Minibinder design against a Plesiocystis pacifica STAS/SEC14 domain-containing protein

The target is a STAS/SEC14 domain-containing protein from Plesiocystis pacifica.

Target sequence: MRGEQSGTVVLDWCAPLLLIEWHGLVADMPTLTEYFDALEDTFDALDAAGERCLVLTYSDGEGRPPAHVRRYISERMKASYAQVERIRIAQAMVVLKPGVRTFMKVLGFVDARMRQPMLATMEEGRQWVRETLTAEGLPIPSSLDRPYEPPGAVGT

Starting minibinder: LDIRIRRFSDDEFVVFVEDRGELREAARFFNDDGRDYHLRLVFSPKTNGRELLEFFRRLLRRFLRFFR

Structure prediction before any mutation:
Amino acid sequence: MRGEQSGTVVLDWCAPLLLIEWHGLVADMPTLTEYFDALEDTFDALDAAGERCLVLTYSDGEGRPPAHVRRYISERMKASYAQVERIRIAQAMVVLKPGVRTFMKVLGFVDARMRQPMLATMEEGRQWVRETLTAEGLPIPSSLDRPYEPPGAVGT
Amino acid sequence: LDIRIRRFSDDEFVVFVEDRGELREAARFFNDDGRDYHLRLVFSPKTNGRELLEFFRRLLRRFLRFFR
């Protein structure tokens, strides 16, 4: 579970877009802890500055993490719920795997907090960001002017 | 765990972690023509570590504090 096959989480900020990328199956508890600590610091900084953000989440993995990992993720997400509601303009999710996307849509029917646009590709996700920010009268982050590059594109 | 920083300018740097001779990107900061700042952090088992975690927290506080 630890290390060799655990996936990667990316936290990408280019105002007003907070892009969160889940690559592979992320089950490493220290990795998740560092990620959630950084995410909380991000929300704290935005909150203190009176800034709001658009959230796009991306997932390309399949399978389910062990139950204790799922519980930890749920607990960490719940800890920031009220703060996120103050800061978040809107949110959407890109889920590459069709089965996972369908499952996430079902969760949205039973839990309004999980109800959000479910998109199939990063291109669709980036277009949703452009449309949403334009509708809100907010600037388009310059990161969208460049092609999307997944982590690990630059090696030694 | 070795942390290495490559600074390309005042407005662009990349943080690498060296593990068994392989460098992996752990963070990137970029100011695109003064328009905005782009911060991208990569979390994985190979970037975990007491020193790296503290470095990430300092980066976030510094850049987010002064952003907008």
């Amino acid at each position: 579970m630890r290390g060799e096959q655990s996936g990667t989480v990316v936290l990408d900020w280019c105002a007003p877009l907070l892009l969160i990328e889940w690559h592979g199956l992320v089950a490493d508890m220290p990795t998740l802890t560092e990620y959630f600590d950084a995410l909380e610091d991000t929300f704290d900084a935005l909150d203190a500055a009176g800034e709001r953000c658009l959230v796009l989440t991306y997932s390309d993995g399949e399978g389910r993490p062990p139950a204790h990992v799922r519980r930890y993720i749920s607990e960490r997400m719940k800890a920031s719920y009220a703060q996120v509601e103050r800061i978040r303009i809107a949110q959407a999710m890109v889920v590459l795997k069709p089965g996972v996307r369908t499952f996430m849509k079902v969760l949205g029917f039973v839990d309004a907090r999980m109800r959000q646009p479910m998109l199939a590709t990063m291109e669709e996700g980036r277009q949703w960001v452009r449309e949403t920010l334009t509708a809100e009268g907010l600037p388009i982050p310059s990161s969208l002017d460049r092609p999307y590059e997944p982590p690990g594109a630059v090696g030694t | 765990l070795d942390i290495r920083i490559r600074r390309f300018s005042d407005d662009e740097f990349v943080v690498f972690v060296e593990d068994r001779g392989e460098l992996r990107e752990a963070a990137r900061f970029f100011n695109d023509d003064g328009r905005d700042y782009h911060l991208r952090l990569v979390f994985s088992p190979k970037t975990n570590g007491r020193e790296l975690l503290e470095f990430f927290r300092r980066l976030l506080r510094r850049f987010l504090r002064f952003f907008r």

All structures here are modelled, and every effect on binding is a prediction rather than a measurement.

Mutant 1. With F30D and S44Q, affinity is estimated to be close to that of the starting design, which remains the current lead. Binder Phe30 rests against target Arg146, whereas Asp30 finds no lasting partner. Binder Gln44 lies against target Thr8, which the serine only grazes, and binder Asn48 loses its hydrogen bonds to target Asp28 and Thr31.

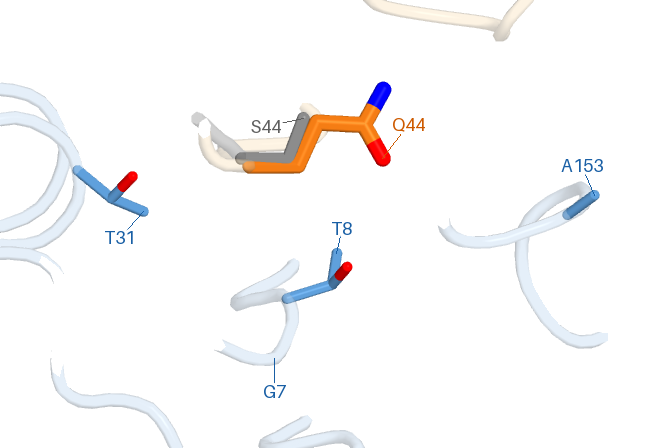
S44Q near target Gly7, Thr8 and Thr31, with the old side chain in gray, the new one in orange and target residues in blue. Here and below, any dashes link polar atoms that lie close in one sampled model; the description keeps to bonds found in a majority of the models.

Mutant 2. The predicted interaction suffers badly with L39I and R40K. In the current lead, these residues sit on the binder's fourth strand: Leu39 pairs its backbone with target Trp13, and Arg40 forms salt bridges with target Asp12 and Glu21. The mutant cannot be placed reliably. Preserving hydrophobicity and charge is apparently not enough, though either edit could be responsible.

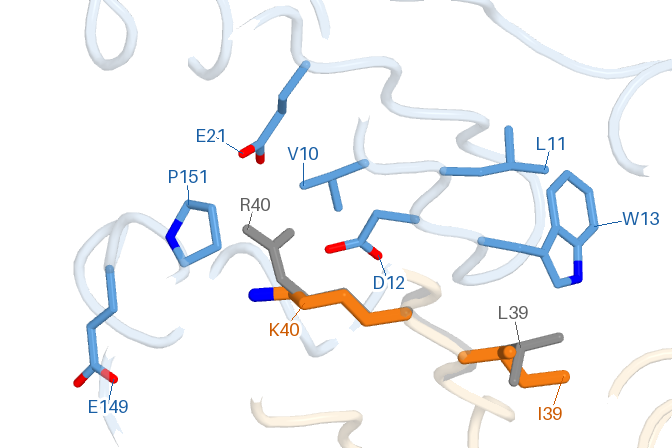
L39I and R40K beside target Val10, Asp12, Trp13 and Glu21.

Mutant 3. The computed effect of L53K and R68K on binding is detrimental. Leu53, on the binder's helix, leans on target Glu34, while the binder's terminal Arg68 hardly reaches target Glu51. No dependable complex emerges. Losing a nonpolar side chain at position 53 seems the likelier cause, despite the acidic partner available to lysine.

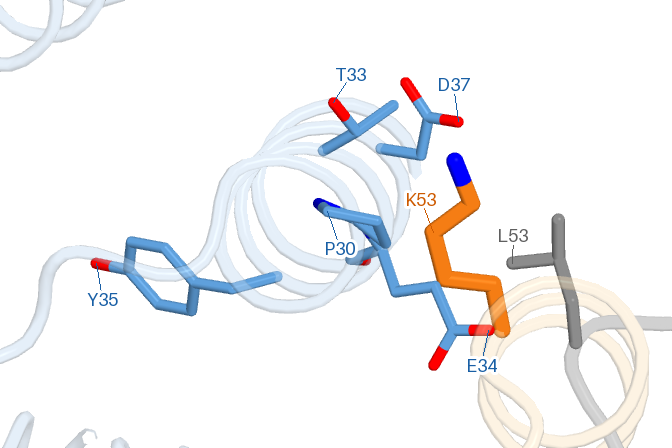
L53K overlaid on the earlier pose, near target Glu34 and Asp37.

Mutant 4. As for F30D alone, the binder is expected to bind about as well as before. The contact with target Arg146 again disappears, and no salt bridge replaces it. This suggests that the ring contributes little, and that S44Q hides no sizeable effect in mutant 1. The edit is not kept.

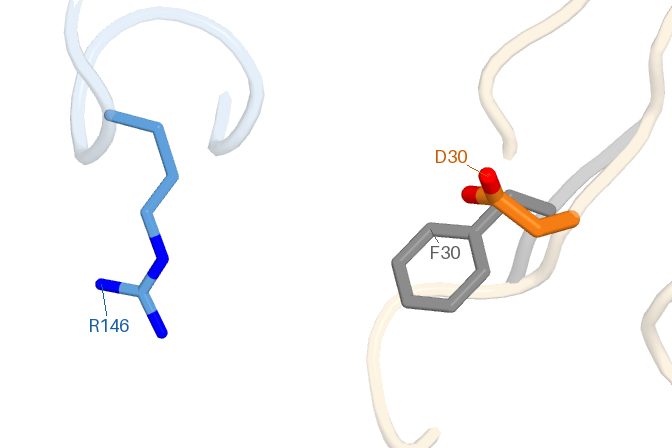
F30D and target Arg146.

Mutant 5. The R40P mutant's affinity is estimated to be far below that of the current lead. Binder Arg40 touches target Val10 and Asp12, and its neighbors Leu39 and Leu41 hydrogen-bond to the target's backbone. With proline, the binding mode is uncertain. Proline removes the charged side chain and fits strands poorly, so it may distort this pairing.

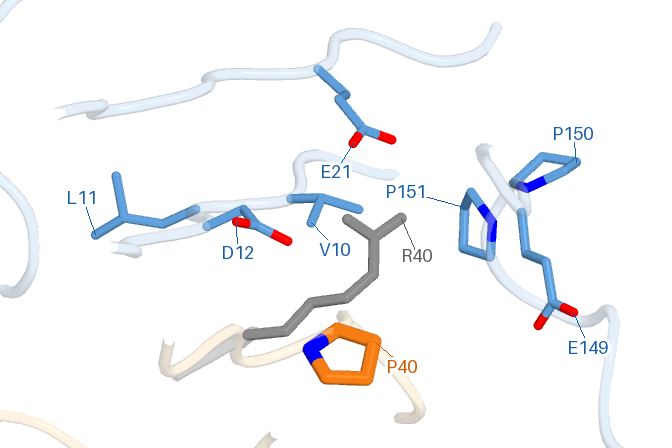
R40P overlaid on the earlier pose, beside target Val10, Leu11, Asp12 and Glu21.

Mutant 6. The modelled interaction benefits from H38R and L53I, and this mutant becomes the current lead. On the binder's fourth strand, His38 hydrogen-bonds to target Asp12 and Arg146; Arg38 instead makes a salt bridge with Asp12 and still touches target Cys14 and Ser143. Binder Ile53 keeps the contact with target Glu34, and binder Leu41 gains packing against target Leu11. The new charge pair is a plausible reason, but the edits are not separated.

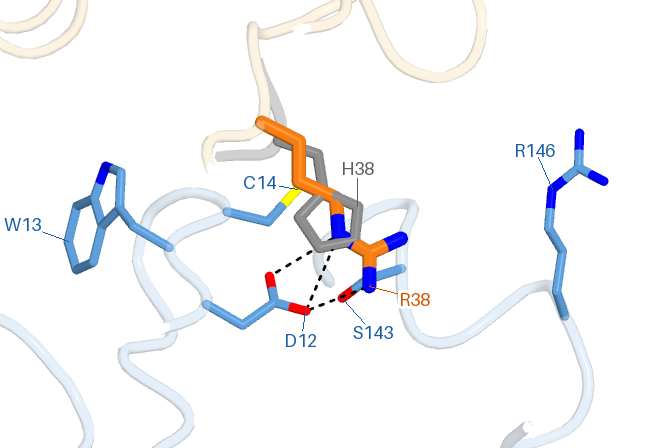
H38R among target Asp12, Cys14, Ser143 and Arg146.

Mutant 7. R40Q and F43R have a strongly detrimental effect on predicted binding. Phe43, on the binder's fourth strand, nestles among target Val9, Glu34, Tyr35 and Ala38, where a strand meets a helix. Arginine would bring charge into this largely nonpolar site, while binder Gln40 cannot form a salt bridge with target Asp12. Both explanations are inferences, since the mutant has no trustworthy pose.

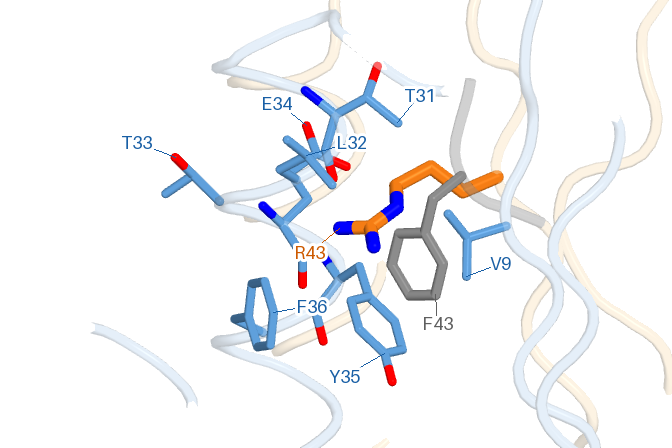
F43R overlaid on the earlier pose, near target Val9, Glu34 and Tyr35.

Mutant 8. With D36Y and F43Q, the binder ends up with weaker predicted binding. Binder Tyr36 reaches target Cys14, where the current lead's aspartate has no steady contact. Binder Gln43 moves its backbone pairing from target Val9 to Gly7 and hydrogen-bonds to the backbone of target Leu25, Ala27 and Asp28. The pose shifts, with binder Tyr37 replacing Leu39 opposite target Trp13. A nonpolar residue at position 43 may help hold the strands in register.

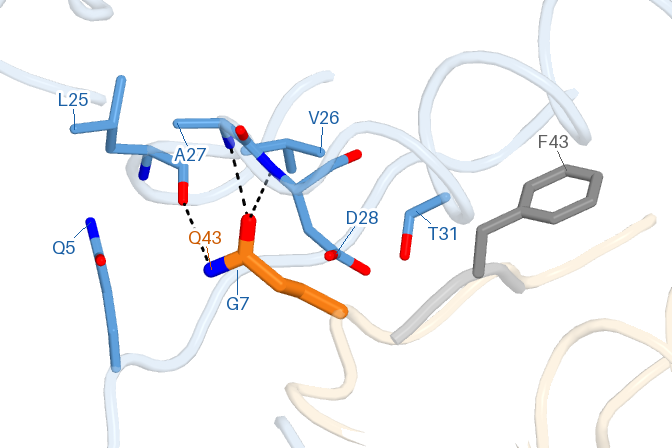
F43Q with the old binder overlaid on the new pose, near target Gly7, Leu25, Val26, Ala27 and Asp28.

Mutant 9. For I53Y and F56K, estimated affinity falls far below the current lead's. Both edits lie on the binder's helix, where Ile53 meets target Glu34 and Phe56 has no persistent target contact. The mutant finds no convincing placement. Tyrosine may be too bulky, or lysine may disturb the helix's own packing, but the contacts do not settle this.

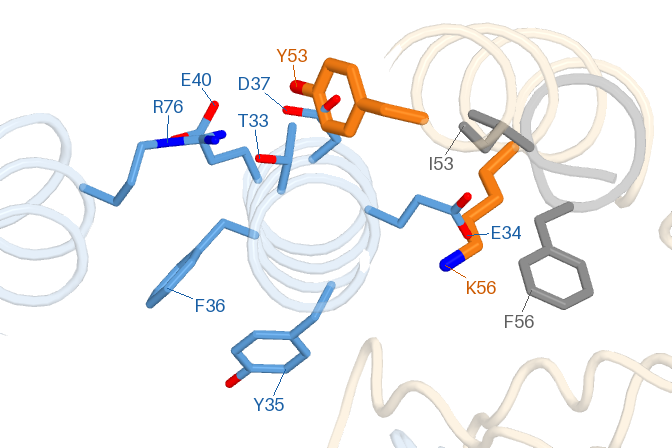
I53Y and F56K overlaid on the earlier pose, near target Glu34, Tyr35 and Asp37.

Mutant 10. The predicted interaction improves with F43L and F63Y, and both are carried forward. Binder Leu43 retains the backbone pairing with target Val9 and the packing on Val9, Glu34 and Tyr35, while target Ala38 now meets binder Phe56. On the binder's helix, Tyr63 lies against target Trp13 as phenylalanine does, adding hydrogen bonds to Trp13 and the backbone of target Ala15. The pair probably gains by adding polar bonds while preserving most nonpolar contact.

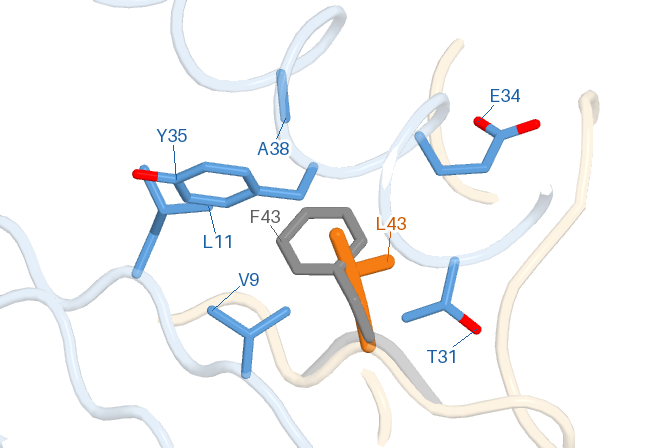
F43L among target Val9, Glu34, Tyr35 and Ala38.

Mutant 11. The computed effect of E22K and P45R is severely unfavorable. Glu22, on the binder's third strand, has no stable target contact, whereas Pro45, in the loop after the fourth, sits against target Ser6 and Asp28. No reliable arrangement is found. Proline may shape this loop, although harm from the charge reversal cannot be excluded.

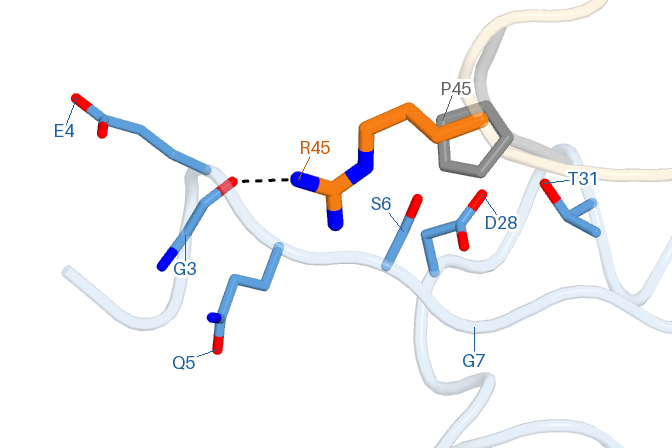
P45R near target Ser6, Gly7 and Asp28.

Mutant 12. As for F56G and Y63E, the binder is expected to bind worse. Binder Gly56 gives up the contact with target Ala38, and binder Glu63 loses the tyrosine's interactions with target Trp13 and Ala15. Removing both rings probably leaves the helix too little packing surface, and glycine may also destabilize it.

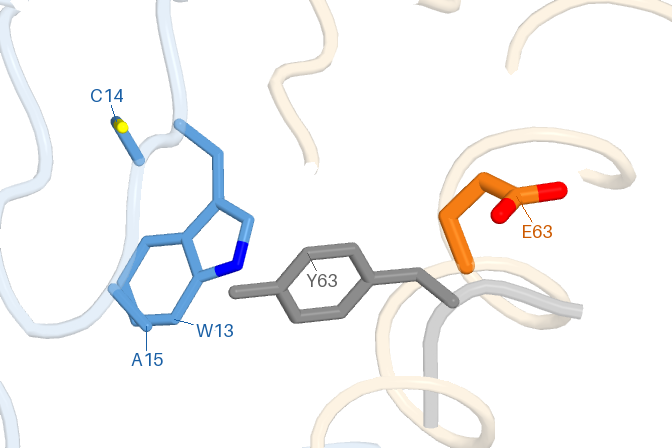
Y63E beside target Trp13, Cys14 and Ala15.

Mutant 13. The F67R mutant's affinity is estimated to be higher, making it the current lead. Near the binder's C terminus, Phe67 touches target Ala15 and Glu51. Arginine keeps both contacts and adds a salt bridge with Glu51, while binder Leu60 gains contact with target Ala45. This single edit earns the credit, probably because it combines a long packing surface with a complementary charge.

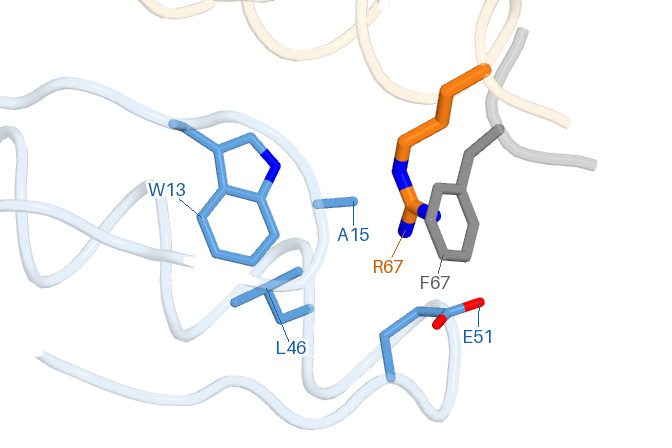
F67R near target Trp13, Ala15 and Glu51.

Mutant 14. The modelled interaction suffers greatly with R24E and Y63R. Arg24, on the binder's third strand, has no regular target partner, while binder Tyr63 engages target Trp13 and Ala15. The mutant's position on the target is unresolved. Together with mutant 12, this suggests that position 63 prefers an aromatic ring to either charge, though each mutant carries a second edit.

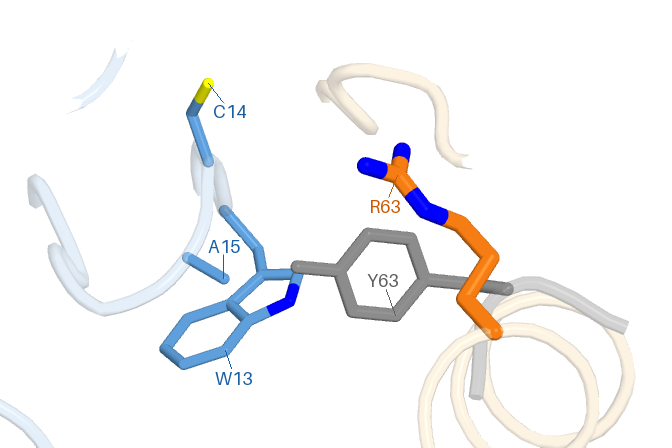
Y63R beside target Trp13, Cys14 and Ala15.

Mutant 15. The effect of G49S and F56Y on binding is predicted to be favorable, and both join the current lead. Binder Tyr56 stays against target Ala38 and adds a hydrogen bond to target Thr42. In the loop before the helix, binder Ser49 makes a backbone hydrogen bond to target Glu34, which glycine only brushes. Either could help. Binder Arg40 loses its salt bridge with target Asp12, so that bridge appears dispensable here.

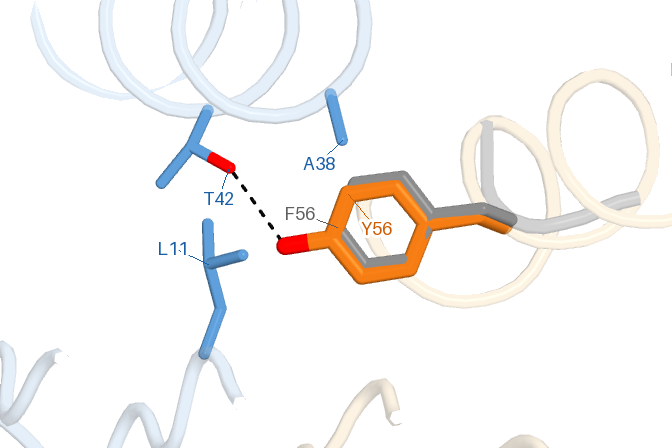
F56Y with target Leu11, Ala38 and Thr42.

Mutant 16. With D36E, the binder ends up binding worse in the prediction. Binder Glu36 preserves the aspartate's contacts with target Cys14 and Ser142 and also reaches Pro141 and Ser143. However, neighboring binder Arg35 loses its packing on target Ser142 and its salt bridge with target Asp145. The longer side chain seems to cost its neighbor more than it gains.

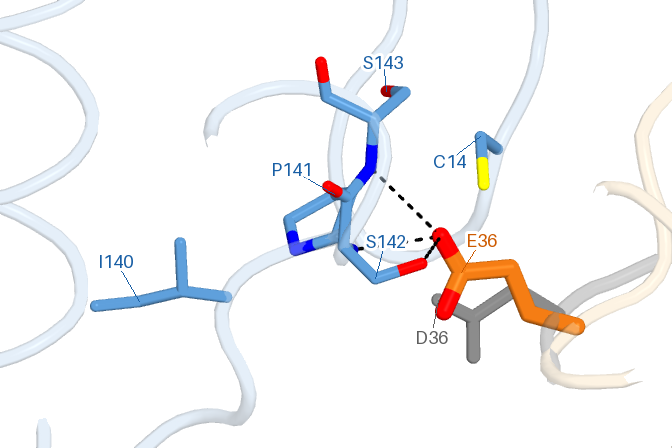
D36E near target Cys14, Pro141, Ser142 and Ser143.

Mutant 17. With L43K and L64G, affinity is estimated to be much lower than the current lead's. Binder Leu43 occupies the site formed by target Val9, Glu34 and Tyr35, and Leu64 on the binder's helix meets target Ala45. No well-defined complex results. Burying a lysine and stripping a helix position to glycine could each be costly.

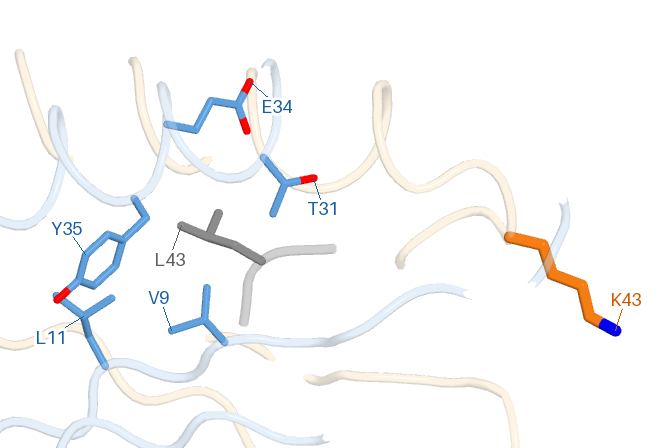
L43K overlaid on the earlier pose, near target Val9, Glu34 and Tyr35.

Mutant 18. The computed interaction is essentially unaffected by Y37K and N48L, and neither is kept. Binder position 37 only skims target Trp13 and Cys14 with either side chain. Binder Leu48 trades the asparagine's hydrogen bond to target Thr31 for packing on Pro30 and Thr31, while binder Ser49 loses its bond to target Glu34. The gains and losses may cancel.

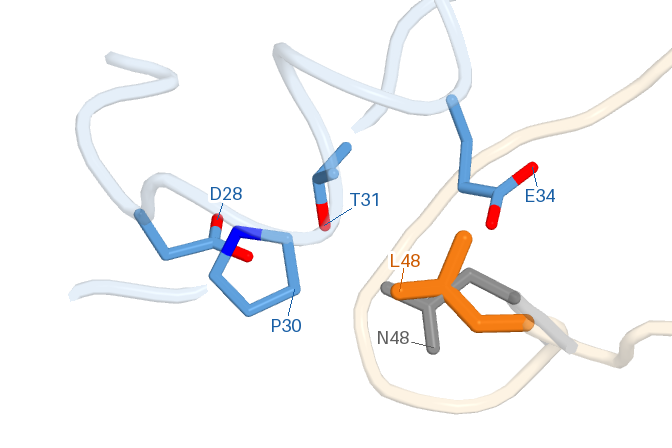
N48L near target Pro30, Thr31 and Glu34.

Mutant 19. G34D and N48A have a favorable effect on predicted binding, and both are kept. Binder loop position 34 has no sustained target contact before or after. Binder Ala48 still touches target Glu34 but lacks the hydrogen bond to Thr31. Binder Ser49 loses its bond to Glu34, and binder Asp33 approaches the like-charged target Asp145. These contacts do not explain the improvement.

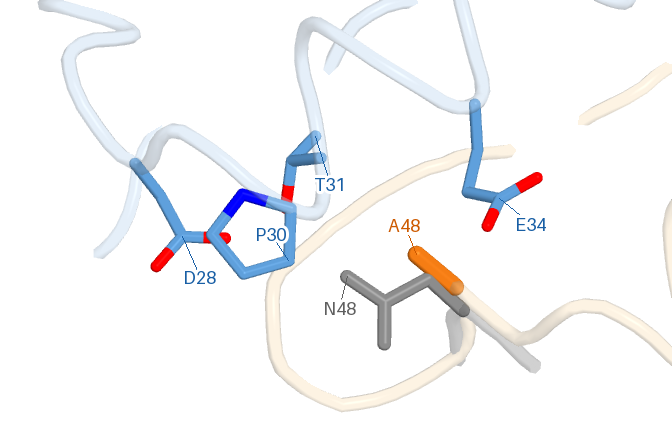
N48A near target Pro30, Thr31 and Glu34.

The best design overall is mutant 19, which carries G34D, H38R, F43L, N48A, G49S, L53I, F56Y, F63Y and F67R. It is predicted to bind far better than the starting design, and its interface is modelled with confidence.

Final sequence: LDIRIRRFSDDEFVVFVEDRGELREAARFFNDDDRDYRLRLVLSPKTASRELIEFYRRLLRRYLRFRR

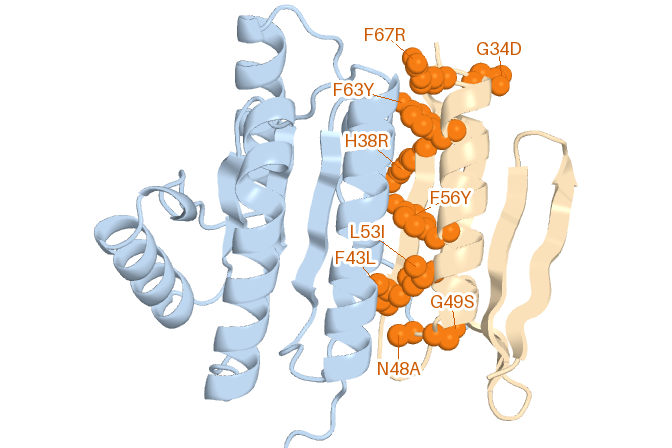
The whole final complex, with the target in pale blue, the binder in pale orange and side chains that differ from the start as orange spheres.

The predictions favor a binder that pairs with the target's strand, joining the backbones of binder Leu39, Leu41 and Leu43 to target Trp13, Leu11 and Val9. Binder position 43 suits a nonpolar side chain such as leucine or phenylalanine. Opposite target Asp12, the preferred designs have arginine at binder positions 38 and 40, and every mutant replacing Arg40 fares far worse. Nearby, binder position 36 favors aspartate over glutamate, apparently because it lets binder Arg35 reach target Asp145.

Along the binder's helix, the predictions favor aliphatic residues at 53, 60 and 64, and tyrosines at 56 and 63 that both pack and hydrogen-bond, at target Ala38 and Thr42 for the first and Trp13 for the second. Arginine at binder position 67, facing target Glu51, is the only gain traced to a single edit. Binder positions 30, 37, 44 and 48 appear tolerant. The changes to avoid are proline within the paired strand, polar or charged residues at 43, charge at 53, 56 or 63, glycine in the helix and arginine in place of Pro45, although most of these cautions rest on paired edits.